# Side-chain replacements in a minibinder for PET54

The target was PET54 from Saccharomyces cerevisiae.

Target sequence: MKASSKAIKLVLDHLKSTGRVLGSVESGNSATISEKTASVNKQQQLQEKKPSVLQYRSYNPYLVKEDFLSILPENLYKKRGQFTNELDFQLMKVRDPKYFQFKDQYYLFFNDYNSLTEYIKLTKHSRINKIRVKMTPLAQPLPTLLTKLQRYSKNLYNAFRSSEQYFEGLNEKVDVSGEFTTNQLRSILDSVEEIENKSVLVWNIPTKLRSHDILNYFWFYNIRSSFKIYWDDEMKRNLRFISFENSHDAYRFKRNYHGLLAKELLTLSEKGDAADYSLEMDDSKILIEHLSE

Starting binder sequence: SDEVRYLLERARFILFYAQWLIRFAEYLADQGDYETAIELFNEALEILERALDLLDQARKKAEELGDPSLAEKIRDLMKEAREKLEEAEELIQRAEQMLKEK

Co-folded model of the target and the binder:
Amino acid sequence: MKASSKAIKLVLDHLKSTGRVLGSVESGNSATISEKTASVNKQQQLQEKKPSVLQYRSYNPYLVKEDFLSILPENLYKKRGQFTNELDFQLMKVRDPKYFQFKDQYYLFFNDYNSLTEYIKLTKHSRINKIRVKMTPLAQPLPTLLTKLQRYSKNLYNAFRSSEQYFEGLNEKVDVSGEFTTNQLRSILDSVEEIENKSVLVWNIPTKLRSHDILNYFWFYNIRSSFKIYWDDEMKRNLRFISFENSHDAYRFKRNYHGLLAKELLTLSEKGDAADYSLEMDDSKILIEHLSE
Amino acid sequence: SDEVRYLLERARFILFYAQWLIRFAEYLADQGDYETAIELFNEALEILERALDLLDQARKKAEELGDPSLAEKIRDLMKEAREKLEEAEELIQRAEQMLKEK
Repeated sequence: MKASSKAIKLVLDHLKSTGRVLGSVESGNSATISEKTASVNKQQQLQEKKPSVLQYRSYNPYLVKEDFLSILPENLYKKRGQFTNELDFQLMKVRDPKYFQFKDQYYLFFNDYNSLTEYIKLTKHSRINKIRVKMTPLAQPLPTLLTKLQRYSKNLYNAFRSSEQYFEGLNEKVDVSGEFTTNQLRSILDSVEEIENKSVLVWNIPTKLRSHDILNYFWFYNIRSSFKIYWDDEMKRNLRFISFENSHDAYRFKRNYHGLLAKELLTLSEKGDAADYSLEMDDSKILIEHLSE
Repeated sequence: SDEVRYLLERARFILFYAQWLIRFAEYLADQGDYETAIELFNEALEILERALDLLDQARKKAEELGDPSLAEKIRDLMKEAREKLEEAEELIQRAEQMLKEK
């Protein structure tokens, strides 16, 4: 059945990605005469700290690294999962730092700018899922990008550890001072990937189930933390972050519960009394996103 | 200012939920469950209309505060939400056609 899912995904990508790109890049220039020398140094610093990052905008949240490799000439890559060439990159799905929601874009992190330029050249006539590829170098300076990624990384790390650390950390300043290096960037990306592999976002777990109910019911999944990130009283919808001790349990959890009716989860919790049938039952489905996927 | 920010955050959040409903409905349609897919697409439509209402409230508040730049950004978001609503309507029509062919 994967062919049907692919076909529907192609139709959606075509309908949604009609060239409308959200998230206009913004650069702030404030010219003051008293900083003539400082202005020149800032321009040189910004040019020297240009990140080797491509931005790809897409509404499709299911793209993986292979989708971006498969549009390169075949002779540039070895088959069977090896990516040992000069065009190697890390793929990151760009997410909102508060709710970890996909922002309709991907970053491709290259080792150097020449590799980035060569990738653009080799793919400018390619298509992913029948949609013309448009890869755009990220205009943000490296310090701005590092600050943004560090905010995301810190919030994700705090959520992975506990709800208390997540909520206390939301308003803490993130200071990425000093030298901005590729090693810092790679370190952030690697720690983000490790946590994302062990984490899911879950819509519509019934609000009656508290965190300890979830831990007790799902004891065999080795859950590290579980808490509601957001809830809307009017819509009666909620989003929960769940992290696991290992990635296998995160994948298994999604496989087993994605699409389950929320009310079926209530019947699995101990009620003792069977008489509470008149509670407003939510016919919503549990929707699970694994952060790596 | 705080009210506008709150309305915008709610609208963005429920737009994310609508997107997930659409994705799951598409999965169900892919599996041949067009009836359930249509139900979820219709829920997504209701949510998209609610998001447009929140964005319109935010736009009016931005205009009352005398911030035309913010009001223009909100109009751009509303345009994007309307495009997504039109896409959901097309998906419903396609799912209904597939159901008839079944």

All structures and effects on binding were predicted by computer rather than measured.

## F13->L, I14->M, E80->L and E87->W

In the starting binder, the first incumbent, F13 on helix 1 lay against target W203, Y230 and L239, while I14 grazed target D232 and M235. On helix 3, E80 and E87 had no consistent partners.

The modelled interaction got weaker, and the variant was dropped. Binder L13 met target Y99 and Y230 but lost W203 and L239. Binder M14 rested on target M235, and W87 on target Y59, which L80 brushed. The smaller leucine may have filled its site less well, but no replacement was isolated.

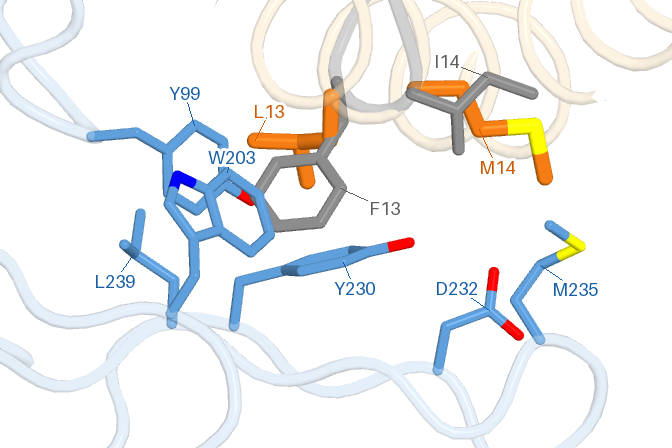
F13->L and I14->M near target W203, Y230 and M235, with old side chains gray, new ones orange and target residues blue. Only one of the repeated predictions is pictured each time, with dashes for its possible hydrogen bonds; the text follows the consensus of the predictions, so the two can differ.

## F13->K, Y17->L, Q31->Y and E90->Y

Binder F13 occupied the patch around target W203. One turn along, Y17 also touched that tryptophan and hydrogen-bonded to target N204 and R237. Binder Q31 and E90 had no lasting contacts.

Predicted binding hardly changed, so the incumbent stayed. In a shifted pose, binder K13 hydrogen-bonded to target Y230 and the W231 backbone, while L17 lay against target W203, Y230, M235 and R237. These contacts may have compensated for the missing rings.

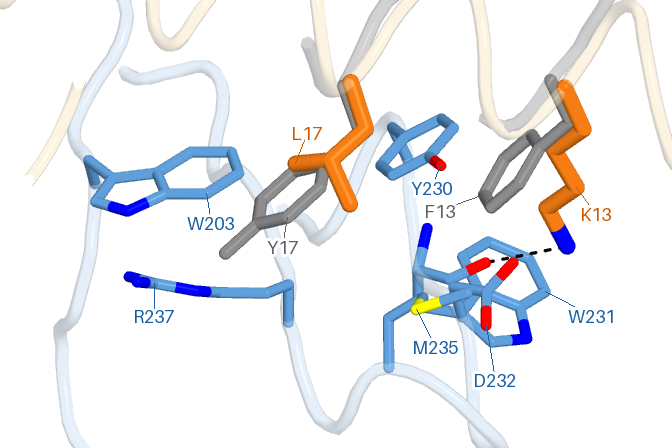
Y17->L and F13->K near target W203, Y230, W231 and R237, with the old binder laid onto the new pose.

## I14->L, R50->K, E87->L and M98->K

Binder I14 only skimmed target D232 and M235, and R50 on helix 2 formed a salt bridge with target E234. Binder E87 and M98 were unengaged.

This variant strengthened the modelled interaction and became the incumbent. Binder L14 and K50 both settled against target M235, with K50 preserving the salt bridge, while binder I47 lost its contact with that methionine. Binder L87 grazed target L15. A better fit around the flexible, nonpolar methionine was a plausible reason, although the gain belonged to the whole set.

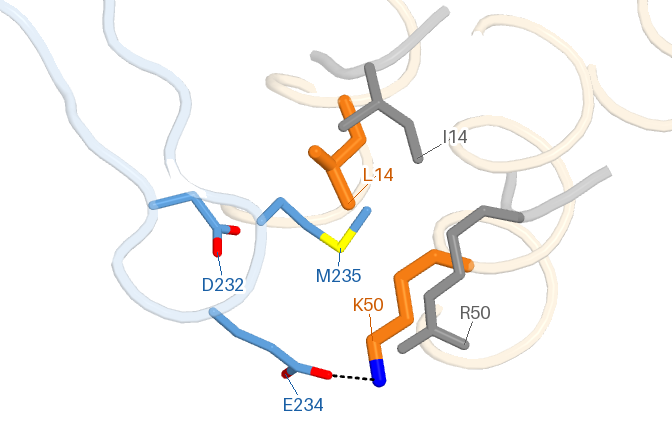
R50->K and I14->L beside target D232, E234 and M235.

## F24->Y and Y27->E

On binder helix 1, F24 sat against target H258, G259, K285 and L287, whereas Y27 had no regular partner.

The modelled interaction became slightly weaker, and neither replacement was kept. Binder Y24 retained only target H258 and L287, and E27 hydrogen-bonded to target Y62. The added hydroxyl at position 24 may have suited the site less well than a plain ring.

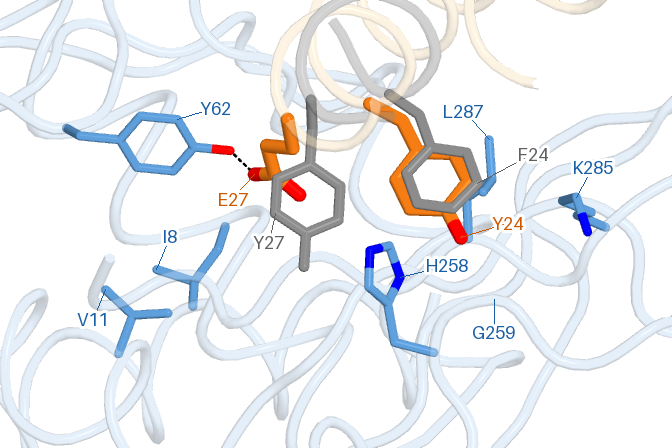
F24->Y and Y27->E with target Y62, H258, G259, K285 and L287.

## R23->M and E80->P

Binder R23 leaned on target P61 and formed a salt bridge with D104. Binder E80 made no persistent contact.

A weaker modelled interaction left the incumbent in place. Binder M23 kept target P61 but lost the salt bridge, and P80 brushed target Y59. The pose moved, and binder W20 lost its hydrogen bond to target E289. Proline, which cannot donate a backbone hydrogen bond, may have disturbed helix 3, though its effect was not separated from that of methionine.

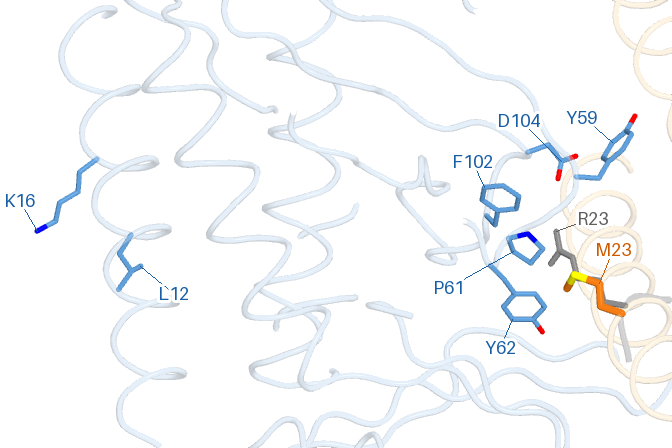
R23->M near target Y59, P61 and D104.

## R10->K, W20->F and R23->F

All three positions lay on binder helix 1. R10 formed salt bridges with target D232 and E234, W20 hydrogen-bonded to target E289, and R23 engaged target P61 and D104.

The modelled interaction got far weaker, and the variant was discarded. In an altered pose, binder K10 paired only with target E234. Binder F20 touched target W203, H258, L287 and E289, and F23 touched target Y59, P61, Y62 and F102. Every replacement had removed a polar bond to an acidic target residue, a combined loss that the added packing apparently could not repay.

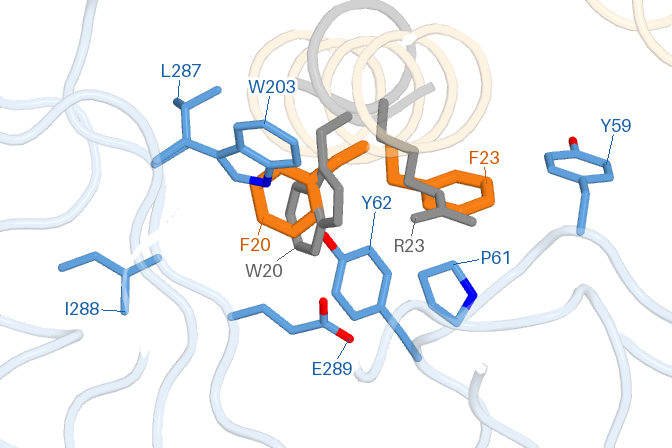
W20->F and R23->F among target Y59, P61, Y62, W203, L287 and E289.

## Y6->R, Y27->E and L87->F

Binder Y6 and Y27 lacked stable contacts, and L87 only just reached target L15.

The modelled interaction grew slightly stronger, so all three replacements were carried forward. Binder F87 nestled against target V11, L12 and L15, E27 hydrogen-bonded to target Y62, and R6 remained free. Either new interaction could have helped, although E27 had made the same bond in an earlier, slightly weaker prediction.

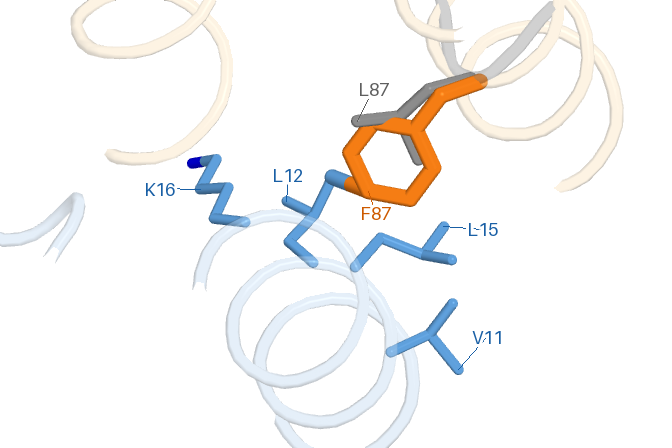
L87->F beside target V11, L12 and L15, with the old binder laid onto the new pose.

## E39->R

This replacement reversed the charge of E39, a residue on binder helix 2 with no settled target partner.

The modelled interaction was essentially unchanged, and the incumbent remained. R39 found no partner either, which probably explained the indifference, despite some rearranged contacts elsewhere.

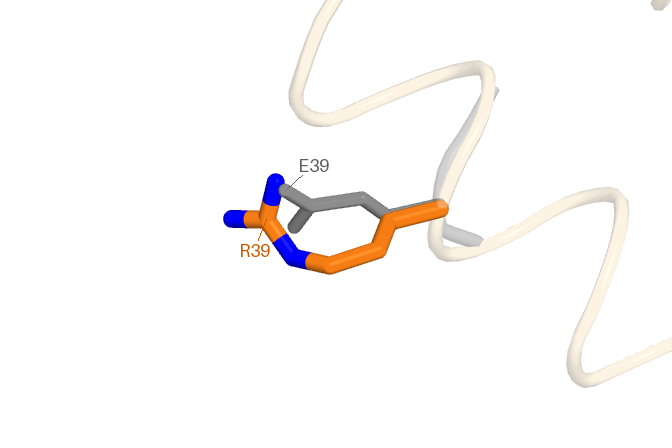
E39->R, with no target residue close enough to be drawn.

## T36->E and E39->R

Here the same reversal at the unengaged binder E39 accompanied a replacement of T36, which lightly touched target K285.

Predicted binding stayed level, and the pair was not adopted. Binder E36 formed a salt bridge with target K285. Binder R39 hydrogen-bonded to the target D283 backbone but brought its positive charge near that same lysine. Repulsion, together with packing lost as the pose shifted, may have offset the new bonds.

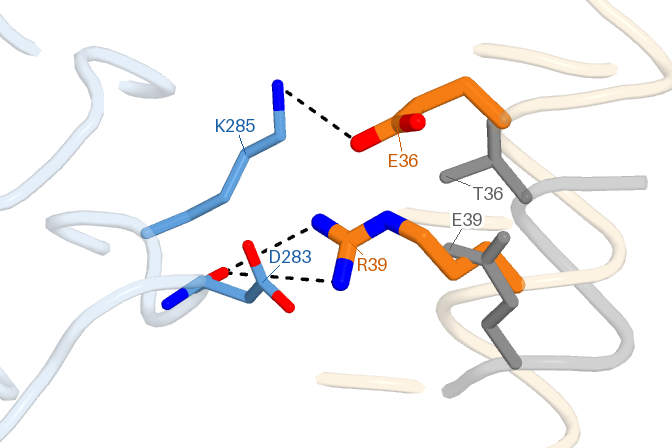
T36->E and E39->R near target D283 and K285.

## K50->I

Binder K50 paired with target E234 and lay along M235.

Replacing it left the modelled interaction about as strong, and the incumbent kept its lysine. Binder I50 held on to target M235 without the salt bridge, and the pose adjusted, parting binder L14 from that methionine. This lone replacement suggested that the charge at position 50 was dispensable.

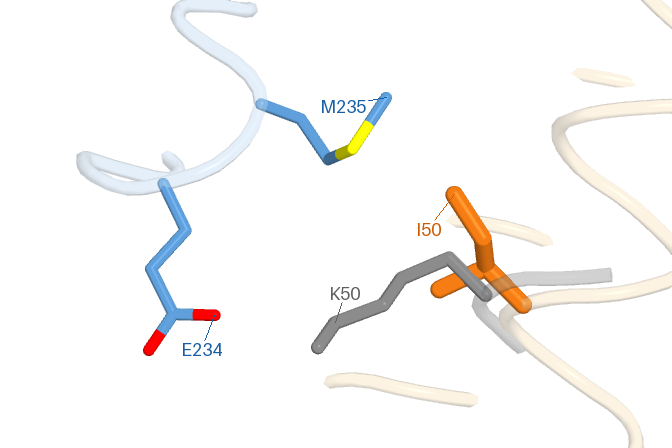
K50->I beside target E234 and M235.

## F87->L, E90->Q and L91->R

On binder helix 3, F87 covered target V11, L12 and L15, while E90 and L91 had no dependable contacts.

No appreciable change in the modelled interaction followed, and the incumbent stood. The pose shifted, and none of the new side chains engaged the target consistently. The patch under binder F87 therefore seemed a minor contributor at most.

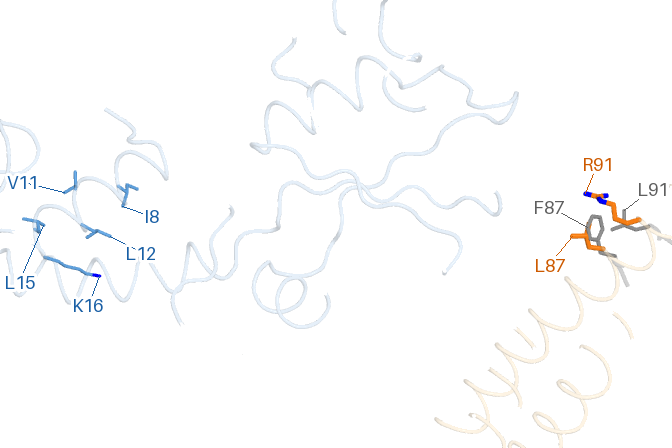
F87->L and L91->R near target V11, L12 and L15.

## F16->Y and L77->E

Binder F16, on helix 1, rested against target Y99, Q101 and W203. On helix 3, L77 touched target S24.

The modelled interaction got stronger, making this variant the incumbent. In a shifted pose, binder Y16 lay against target Q101 and F102 and hydrogen-bonded to the F102 backbone and to E289. Binder Q19 gained a hydrogen bond to target D104, while E77 had no partner. Tyrosine probably helped by adding a hydroxyl among polar groups while preserving ring packing, but it was never tested alone.

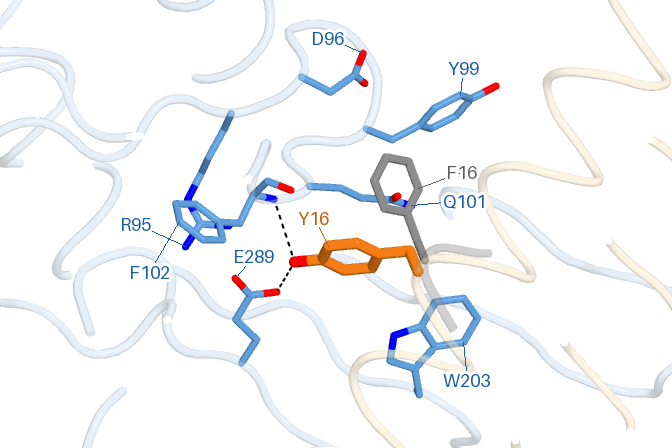
F16->Y among target Y99, Q101, F102, W203 and E289.

## R23->L

Binder R23 now hydrogen-bonded to the target Y59 backbone, besides touching P61 and pairing with D104.

With leucine, the modelled interaction held roughly steady, and the incumbent was retained. Binder L23 kept only target P61, so arginine's polar bonds appeared unnecessary in this setting. The earlier setbacks involving position 23 may thus have owed more to the accompanying replacements, or to several losses combined.

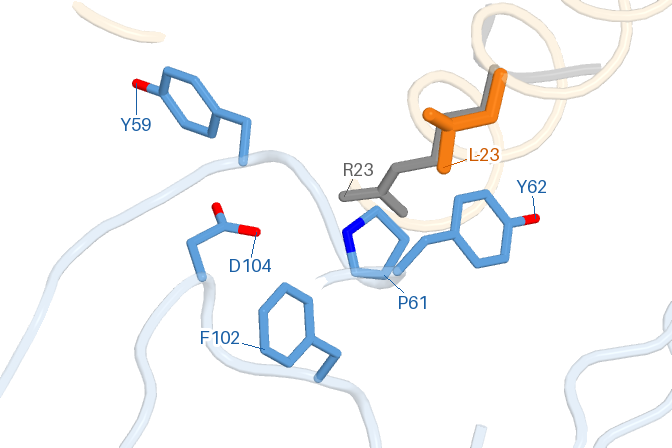
R23->L near target Y59, P61 and D104.

## F13->L and L14->Y

Binder F13 was surrounded by target Y99, Q101, W203, Y230 and L239, and L14 touched target M235.

The modelled interaction came out much the same, and the variant was set aside. Binder L13 kept only target Y99 and Y230, while Y14 lay against target D232 and M235 and hydrogen-bonded to D232. Either tyrosine compensated for the lost packing, or F13->L cost little and its earlier companions had caused that variant's decline.

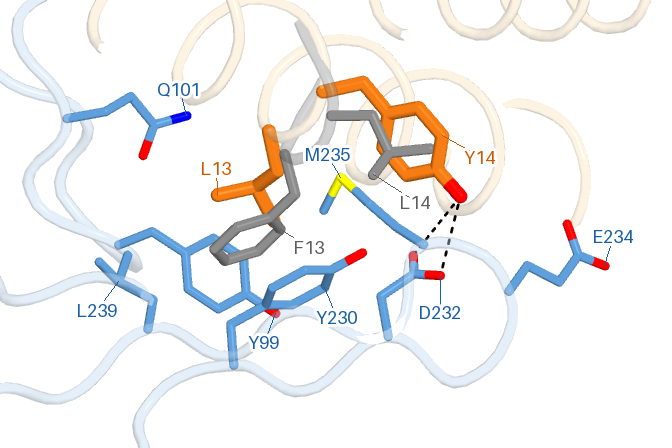
F13->L and L14->Y with target Y99, Y230, D232 and M235.

## The resulting design

The best design was the incumbent established by F16->Y and L77->E. It also carried Y6->R, I14->L, Y27->E, R50->K, E87->F (by way of leucine) and M98->K. Its modelled interaction was far stronger than the starting binder's, and its interface was predicted with confidence.

Final binder sequence: SDEVRRLLERARFLLYYAQWLIRFAEELADQGDYETAIELFNEALEILEKALDLLDQARKKAEELGDPSLAEKIRDEMKEAREKLEFAEELIQRAEQKLKEK

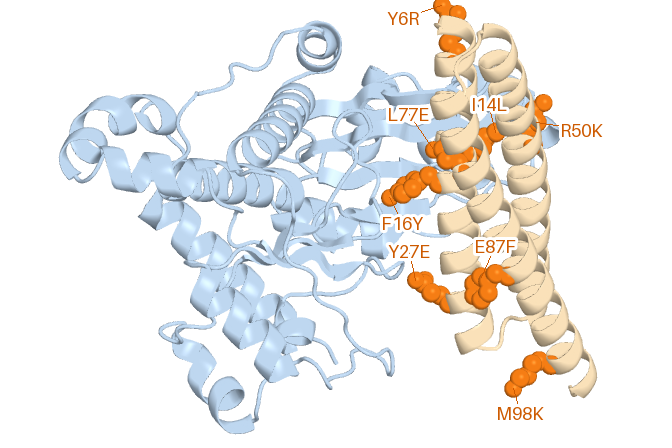
The whole final complex, with the target pale blue, the binder pale orange and side chains that differ from the start as orange spheres.

## What the predictions favored against PET54

The predictions favored an interface carried by aromatic residues along binder helix 1. F13 covered the patch around target W203 and Y230, and F24 the one around target H258 and L287. Between them, rings able to hydrogen-bond suited the surface: Y16 bonded to target F102 and E289, Y17 to target N204 and R237, and W20 to target E289. Positions 13 and 17 nevertheless tolerated nonaromatic residues in some combinations.

Around this core, the favored design placed binder L14 and K50 against target M235 and matched charges: binder E9 with target K98, binder R10 with target D232 and E234, and binder E43 with target R237. Binder positions 23 and 50 each accepted a branched nonpolar side chain, the ring at 87 appeared optional, and new charges at 36 and 39 brought no gain.

The predictions argued most strongly against stripping polar bonds from binder positions 10, 20 and 23 together. More tentatively, since neither was isolated, they disfavored proline within helix 3 and tyrosine at position 24.